# Antibody Fv design against a WXG100 family type VII secretion target from Bacillaceae

Target sequence: MSNIRLNPDELEGYAANYSRKAEDINGTIVELTQLTTNLGDLWEGEAFQAFFDQFEELKPSFLSMVELLQKIDQQLVSTAGALRDADTNVAGQIRA

Starting Fv, numbered sequentially along each chain (H: heavy, L: light; target residues have no prefix): VH: QVQLVESGGGVVQPGRSLRLSCAASGFTFSRYNMHWVRQAPGKGLEWVAVIRRDPDDKYYTDSVKGRFTISRDNSKNTLYLQMNTLRAEDTAVYYCARLRQKKGPILVLYMDVWGKGTTVTVSS VL: DIQMTQSPSSLSASVGDRVTITCRASQSIVYNLNWYQQKPGKAPKLLIYAVDNLQSGVPSRFSGSGSGTDFTLTISSLQPEDFATYYCQQYVRYRATFGGGTKVEIK

Predicted complex (target, then binder):
Amino acid sequence: MSNIRLNPDELEGYAANYSRKAEDINGTIVELTQLTTNLGDLWEGEAFQAFFDQFEELKPSFLSMVELLQKIDQQLVSTAGALRDADTNVAGQIRA
Amino acid sequence: QVQLVESGGGVVQPGRSLRLSCAASGFTFSRYNMHWVRQAPGKGLEWVAVIRRDPDDKYYTDSVKGRFTISRDNSKNTLYLQMNTLRAEDTAVYYCARLRQKKGPILVLYMDVWGKGTTVTVSS
Amino acid sequence: DIQMTQSPSSLSASVGDRVTITCRASQSIVYNLNWYQQKPGKAPKLLIYAVDNLQSGVPSRFSGSGSGTDFTLTISSLQPEDFATYYCQQYVRYRATFGGGTKVEIK
């Protein structure tokens, strides 16, 4: 606790990392969709169709993770802004 | 108002260097990923490079990798493109563009604000 | 890399015509497809994001559709200000790829 301080710039750094991870997962979803489509060209029958249906059913879970990471980004940016506003107000009162 | 203004274009010989700048105003520059997109005369749009909010996260199209360096100075609200070892095929109008991440249940990414462009001509 | 093939490369149309422009991705991009309009000497302007969402200020005569690999931009009744070049764009992660463009000219 004593070695950890609230720093707006550091919070925005973490926010940027969550934003990057959201983009990376979205890209992975696209890559896996293509990979699964390509597999369908090589693998035919009901077994593949069952696999494909399961993949499509799981895709919304990955999209929910992307949304969560975007929300964390937004929250960290908002918190950083609030901390800067509070610090500016205190500095103004001290100098007054 | 949100605005992007490019500068630094010109006429240069092959093998020479240029540095492009893009001045941003009207928004919190440090919170946005930024792109360079170019358009050769009479041709379509070609993505060149991106720098993320984390300035160490940079990516380039293959034809410029190793020759171009994208960078940003958040204290000056400025995006840069250092273009070394210029070739005739680098002749284009260069645009900077701001990447928007739209809030919602799905990830939506698009370039919502573009600069006016700056022209680079590489001729012997 | 994801390649974007846009057709036609150009077309001529009259005011009031219905115009359709197509864009094909070399692989599925799910919904990661945007449309831009560019007038001569001007920077591109966003029209549609994520397949079918109109950007603020874009007239309702513009619409988008499609999914996966095949996408369409439609202008239901062409207006004089719509003569421009239109580009599709994929943006899945960090690498953006544009189609070759479609020039819409007055007949």

All structures and binding changes here come from computational prediction, not from measurement.

## CDR-H1 and its target contacts

The first candidate, H:Arg31Lys/L:Gln27Phe, is level in the prediction with the reference, the best design so far. In CDR-H1, H:Arg31 forms a salt bridge with Glu12 and rests against Val77, but lies near the positive Arg84. Lysine only grazes Val77, so losing both attraction and repulsion may even out. In CDR-L1, phenylalanine meets Gln34 as glutamine does.

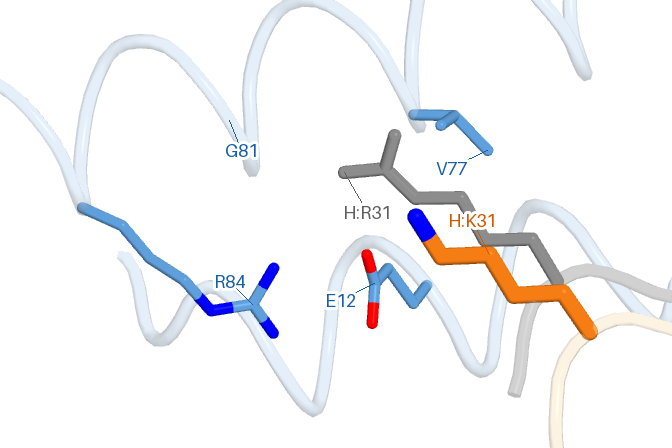
H:Arg31Lys beside Glu12, Val77, Gly81 and Arg84, with the old side chain gray, the new one orange and target residues blue. Each close-up shows one of several predicted models, with close polar atoms joined by dashes; some don't hold up in repeat predictions, and the text doesn't count them.

H:Arg31Ser/H:Ile106Lys also leaves predicted binding about the same. The short serine makes no lasting target contact, while lysine in CDR-H3 brushes Gln70 as isoleucine does. The salt bridge from H:Arg31 therefore appears dispensable.

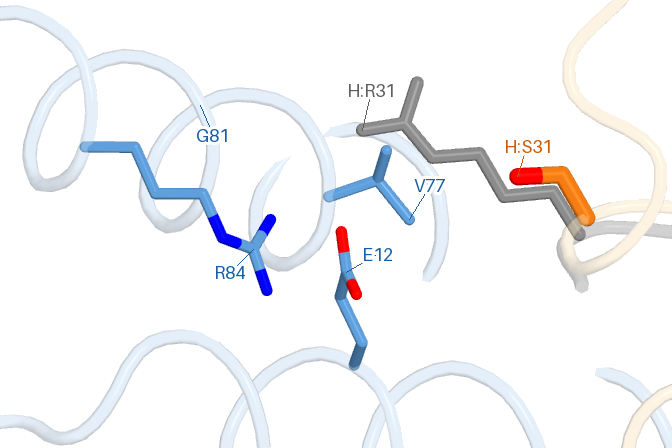
H:Arg31Ser with target Glu12, Val77, Gly81 and Arg84.

## CDR-H3 around Gln70

H:Pro105Ile/H:Leu107Gly is computed to be neutral. H:Pro105 skims Leu63 and Glu67, and isoleucine holds no contact. H:Leu107 lies against Glu23, Asn26, Val66 and Gln70; glycine gives up this packing but hydrogen-bonds to Gln70 through its backbone. That bond and new light-chain contacts with Thr33 and Glu23 may compensate.

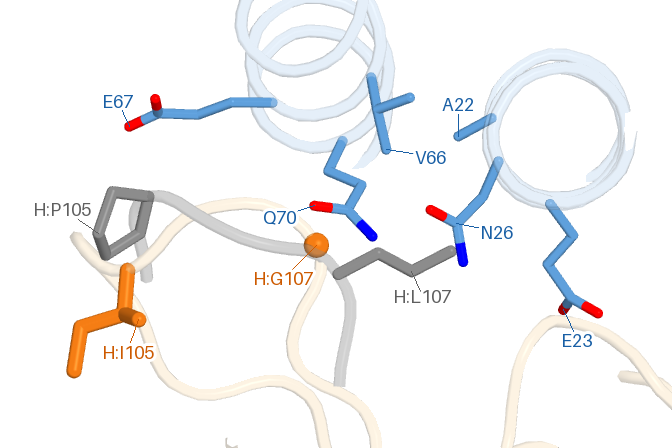
H:Pro105Ile/H:Leu107Gly with target Ala22, Glu23, Asn26, Val66, Glu67 and Gln70.

With H:Gln101Met/H:Lys103Ile, predicted binding is essentially unchanged. H:Gln101 hydrogen-bonds to Ser19 and touches Gln70, whereas the nonpolar methionine settles against Glu23. Isoleucine shifts the contact at H:103 from Gln74 to Glu67 and Gln70. The light chain also loses its hydrogen bonds to Asn26, so new packing may merely replace polar contacts.

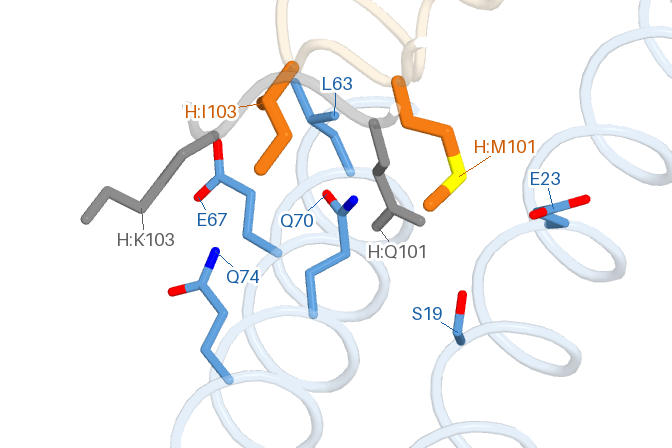
H:Gln101Met/H:Lys103Ile with target Ser19, Glu23, Leu63, Glu67, Gln70 and Gln74.

H:Leu107Met alone ties with the reference in the prediction. The flexible, similarly hydrophobic methionine keeps leucine's partners and also reaches Ala22. Any benefit may be offset by the loss of H:Leu109 packing against Glu23 and of the light-chain bonds to Asn26.

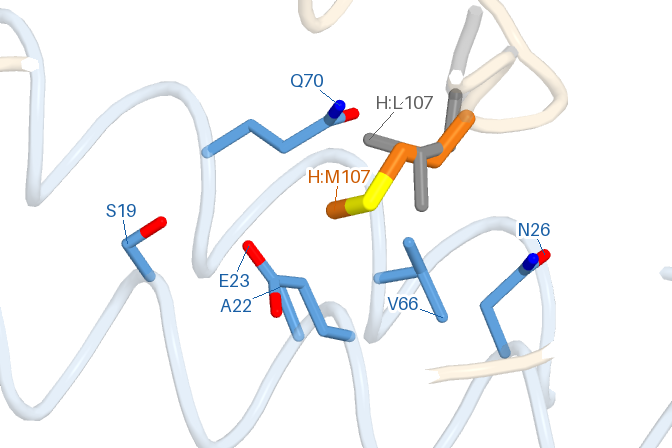
H:Leu107Met with target Ser19, Ala22, Glu23, Asn26, Val66 and Gln70.

## CDR-H2 near Ala16 and Asp73

H:Arg53Met is expected to bind about as well as the reference. Arginine lies against Ala16 and pairs with Asp73; uncharged methionine touches Ala16 and Arg20 instead. The pose shifts and H:Arg31 takes over the Asp73 salt bridge, which may explain the tolerance.

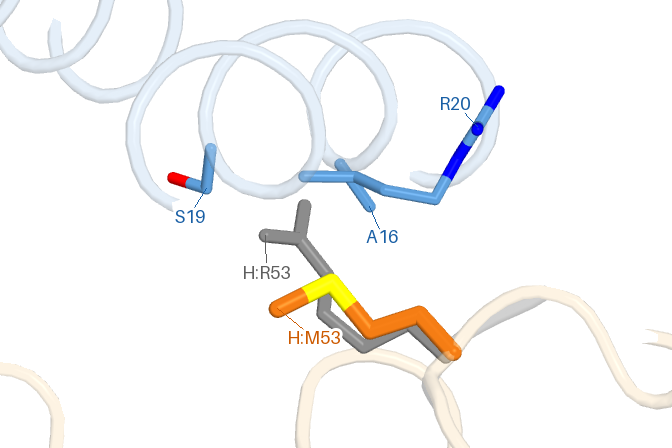
H:Arg53Met with target Ala16, Ser19 and Arg20, the old binder overlaid on the new pose.

## CDR-H3 and CDR-L1 at Gln70 and Val30

H:Ile106Val/L:Ile29Arg comes out behind in the prediction and is not carried forward. The original isoleucines only graze Gln70 and Val30, respectively. The candidate cannot be placed reliably on the target, so contacts offer no explanation. A charged arginine might disturb CDR-L1, but neither substitution is isolated.

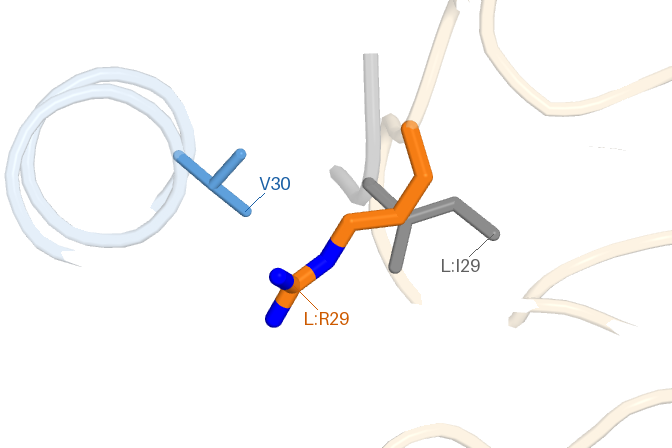
L:Ile29Arg with target Val30.

Predicted binding is stronger for H:Lys102Thr/H:Lys103Ile, which becomes the reference. H:Lys102 has only a glancing contact with Gln70, while threonine hydrogen-bonds to it through the backbone. Isoleucine moves the H:103 packing from Gln74 to Gln70. H:Leu107 gains Ala22 and a backbone bond to Asn26, as the light-chain bonds to Asn26 disappear. Shorter, branched side chains may seat the loop better than flexible lysines. H:Lys103Ile gave no predicted gain alongside H:Gln101Met, so the credit stays with the pair.

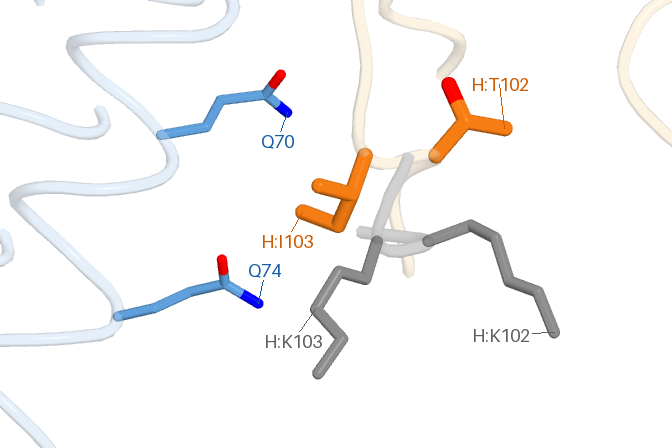
H:Lys102Thr/H:Lys103Ile with target Gln70 and Gln74.

## CDR-H2 and the CDR-H3 tip

H:Asp54Val/H:Gly104His makes little computed difference. Valine trades the aspartate's salt bridge with Arg20 for packing against Ala16, Asn17 and Arg20. H:Gly104 sits lightly by Glu67 and Gln70, and histidine finds no stable partner. The backbone bonds from H:Thr102 and H:Leu107 go, perhaps balanced by H:Gln101 bonding to Ser19 and H:Arg52 pairing with Asp24.

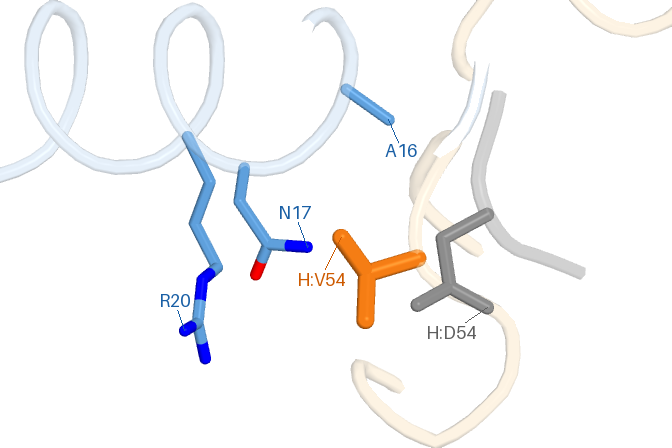
H:Asp54Val with target Ala16, Asn17 and Arg20.

On its own, H:Gly104Tyr is computed to be unfavorable. The ring makes no persistent target contact in place of glycine's light ones, although H:Ile106 now meets Leu63. The contacts do not explain the decline, and since histidine was tolerated in the previous pair, bulk alone is an uncertain cause.

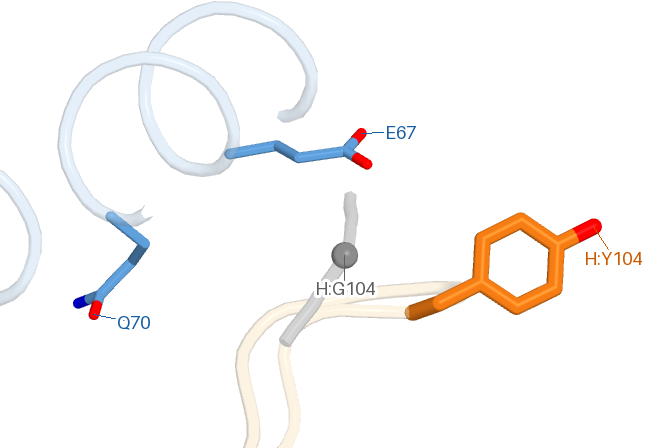
H:Gly104Tyr with target Glu67 and Gln70.

## CDR-H3 and CDR-L3 around Asn26

H:Leu107Ser/L:Val92Leu is expected to be a far weaker binder. In the reference, H:Leu107 covers Ala22, Asn26, Val66 and Gln70, and L:Val92 in CDR-L3 rests on Val30. No dependable pose emerges for the candidate. Serine may leave the patch uncovered, or leucine may crowd Val30. Glycine was tolerated at H:107 in an earlier background, so lost bulk cannot simply be blamed.

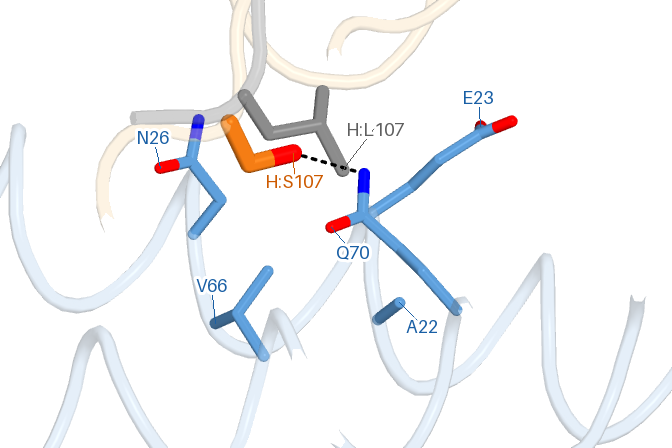
H:Leu107Ser with target Ala22, Glu23, Asn26, Val66 and Gln70.

## Arg20, Glu23 and Glu12

H:Arg52Tyr comes out ahead in the prediction and is the new reference. This CDR-H2 arginine forms a salt bridge with Glu23 but presses its positive charge against Arg20. Tyrosine packs against both and hydrogen-bonds to Glu23, so it probably removes repulsion while keeping a polar link. H:Leu109 regains contact with Glu23, and the predicted gain comes despite losing the H:Asn33 bond to Glu23 and the H:Asp54 bridge to Arg20.

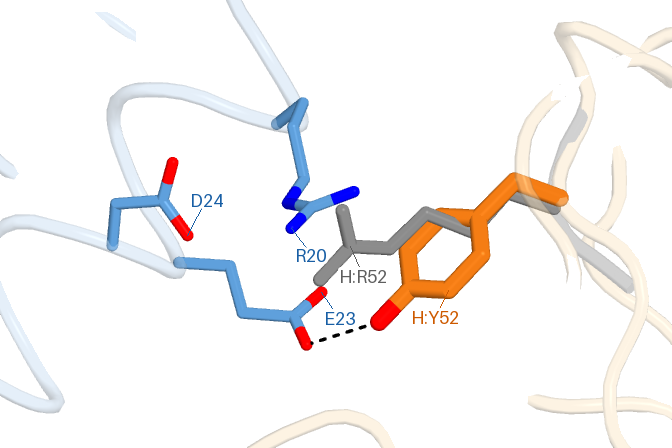
H:Arg52Tyr with target Arg20, Glu23 and Asp24.

H:Ser30Arg/H:Leu109Gln is computed to be favorable and takes over as the reference. In CDR-H1, serine scarcely reaches Glu12, whereas arginine lies against it and forms a salt bridge, albeit near Arg84. In CDR-H3, glutamine keeps leucine's packing against Glu23 and adds a hydrogen bond. H:Gln101 also gains a bond to Gln70. Both substitutions give an acidic side chain a polar partner, and either or both may be responsible.

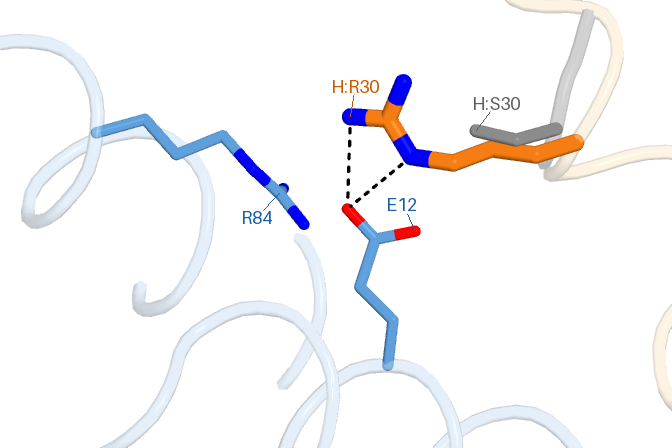
H:Ser30Arg with target Glu12 and Arg84.

## CDR-H2, CDR-H3 and CDR-H1 side chains

For H:Tyr59Ile/H:Leu107Thr, predicted binding is weaker. H:Tyr59 in CDR-H2 packs against Arg20 and hydrogen-bonds to it; isoleucine, lacking the ring and hydroxyl, hardly reaches it. Threonine keeps Val66 and Gln70 and bonds to the latter, but lets go of Ala22 and Asn26. The H:Gly104 backbone bond to Gln70 also disappears. Losses at either site could account for the result.

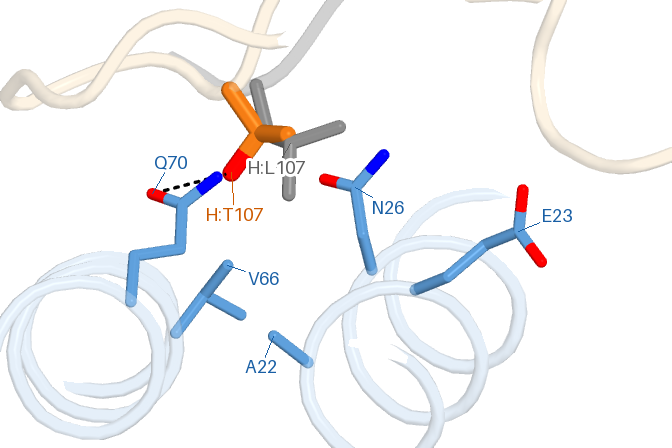
H:Leu107Thr with target Ala22, Glu23, Asn26, Val66 and Gln70.

H:Arg31His is on a par with the reference in the prediction and is not kept. Histidine retains Val77, replaces the Glu12 salt bridge with a hydrogen bond and avoids the like-charge approach to Arg84. As with lysine and serine, this position seems permissive.

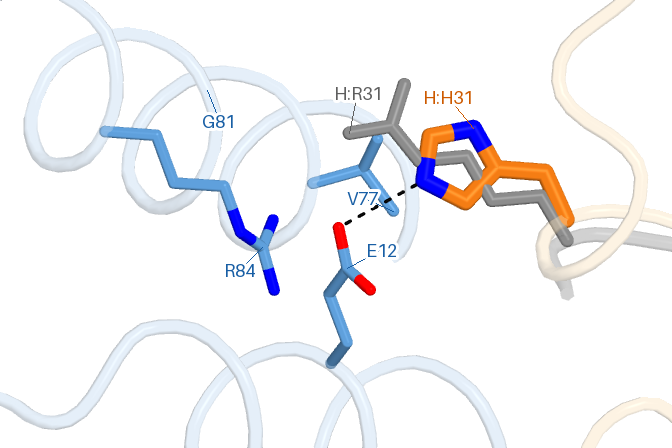
H:Arg31His with target Glu12, Val77, Gly81 and Arg84.

## The resulting design

The best design carries H:Ser30Arg/H:Arg52Tyr/H:Lys102Thr/H:Lys103Ile/H:Leu109Gln. Its predicted binding is far stronger than that of the starting Fv, and the modelled interface is moderately confident.

Final sequence: VH: QVQLVESGGGVVQPGRSLRLSCAASGFTFRRYNMHWVRQAPGKGLEWVAVIYRDPDDKYYTDSVKGRFTISRDNSKNTLYLQMNTLRAEDTAVYYCARLRQTIGPILVQYMDVWGKGTTVTVSS VL: DIQMTQSPSSLSASVGDRVTITCRASQSIVYNLNWYQQKPGKAPKLLIYAVDNLQSGVPSRFSGSGSGTDFTLTISSLQPEDFATYYCQQYVRYRATFGGGTKVEIK

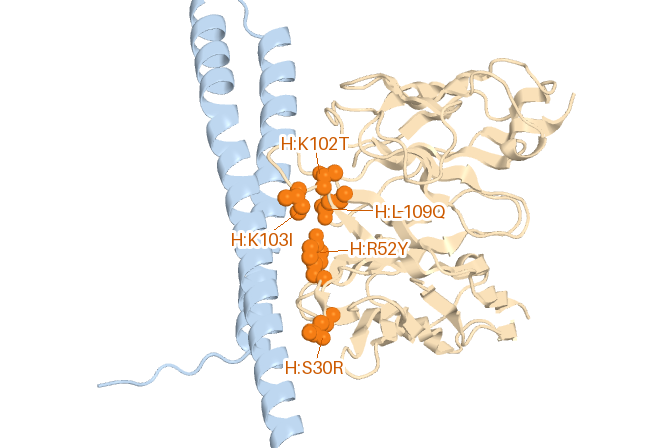
The whole final complex, with the target pale blue, the binder pale orange and side chains that differ from the start as orange spheres.

## What the target wants

Around Arg20 and Glu23, the predictions favor neutral side chains that both pack and hydrogen-bond. H:Tyr52 is the clearest case, joined by H:Tyr59 and H:Gln109, while H:Asp57 supplies an opposite charge for Arg20. Arginines at H:30, H:53 and L:93 meet the acidic Glu12, Asp73 and Asp24/Glu31, respectively, though H:53 tolerates methionine and neighboring H:31 accepts several residues.

At Gln70, the predictions favor a closely seated CDR-H3, with H:Thr102 and H:Gly104 making backbone bonds and H:Ile103 packing. Leucine or methionine at H:107 covers the patch around Ala22 and Val66, and L:Val30 and L:Val92 offer small hydrophobic surfaces to target Val30.

The predictions argue against a positive charge at H:52 beside Arg20 and against tyrosine at H:104. Serine or threonine at H:107, isoleucine at H:59, valine at H:106, arginine at L:29 and leucine at L:92 also warrant caution, although each appears only within an unfavorable pair.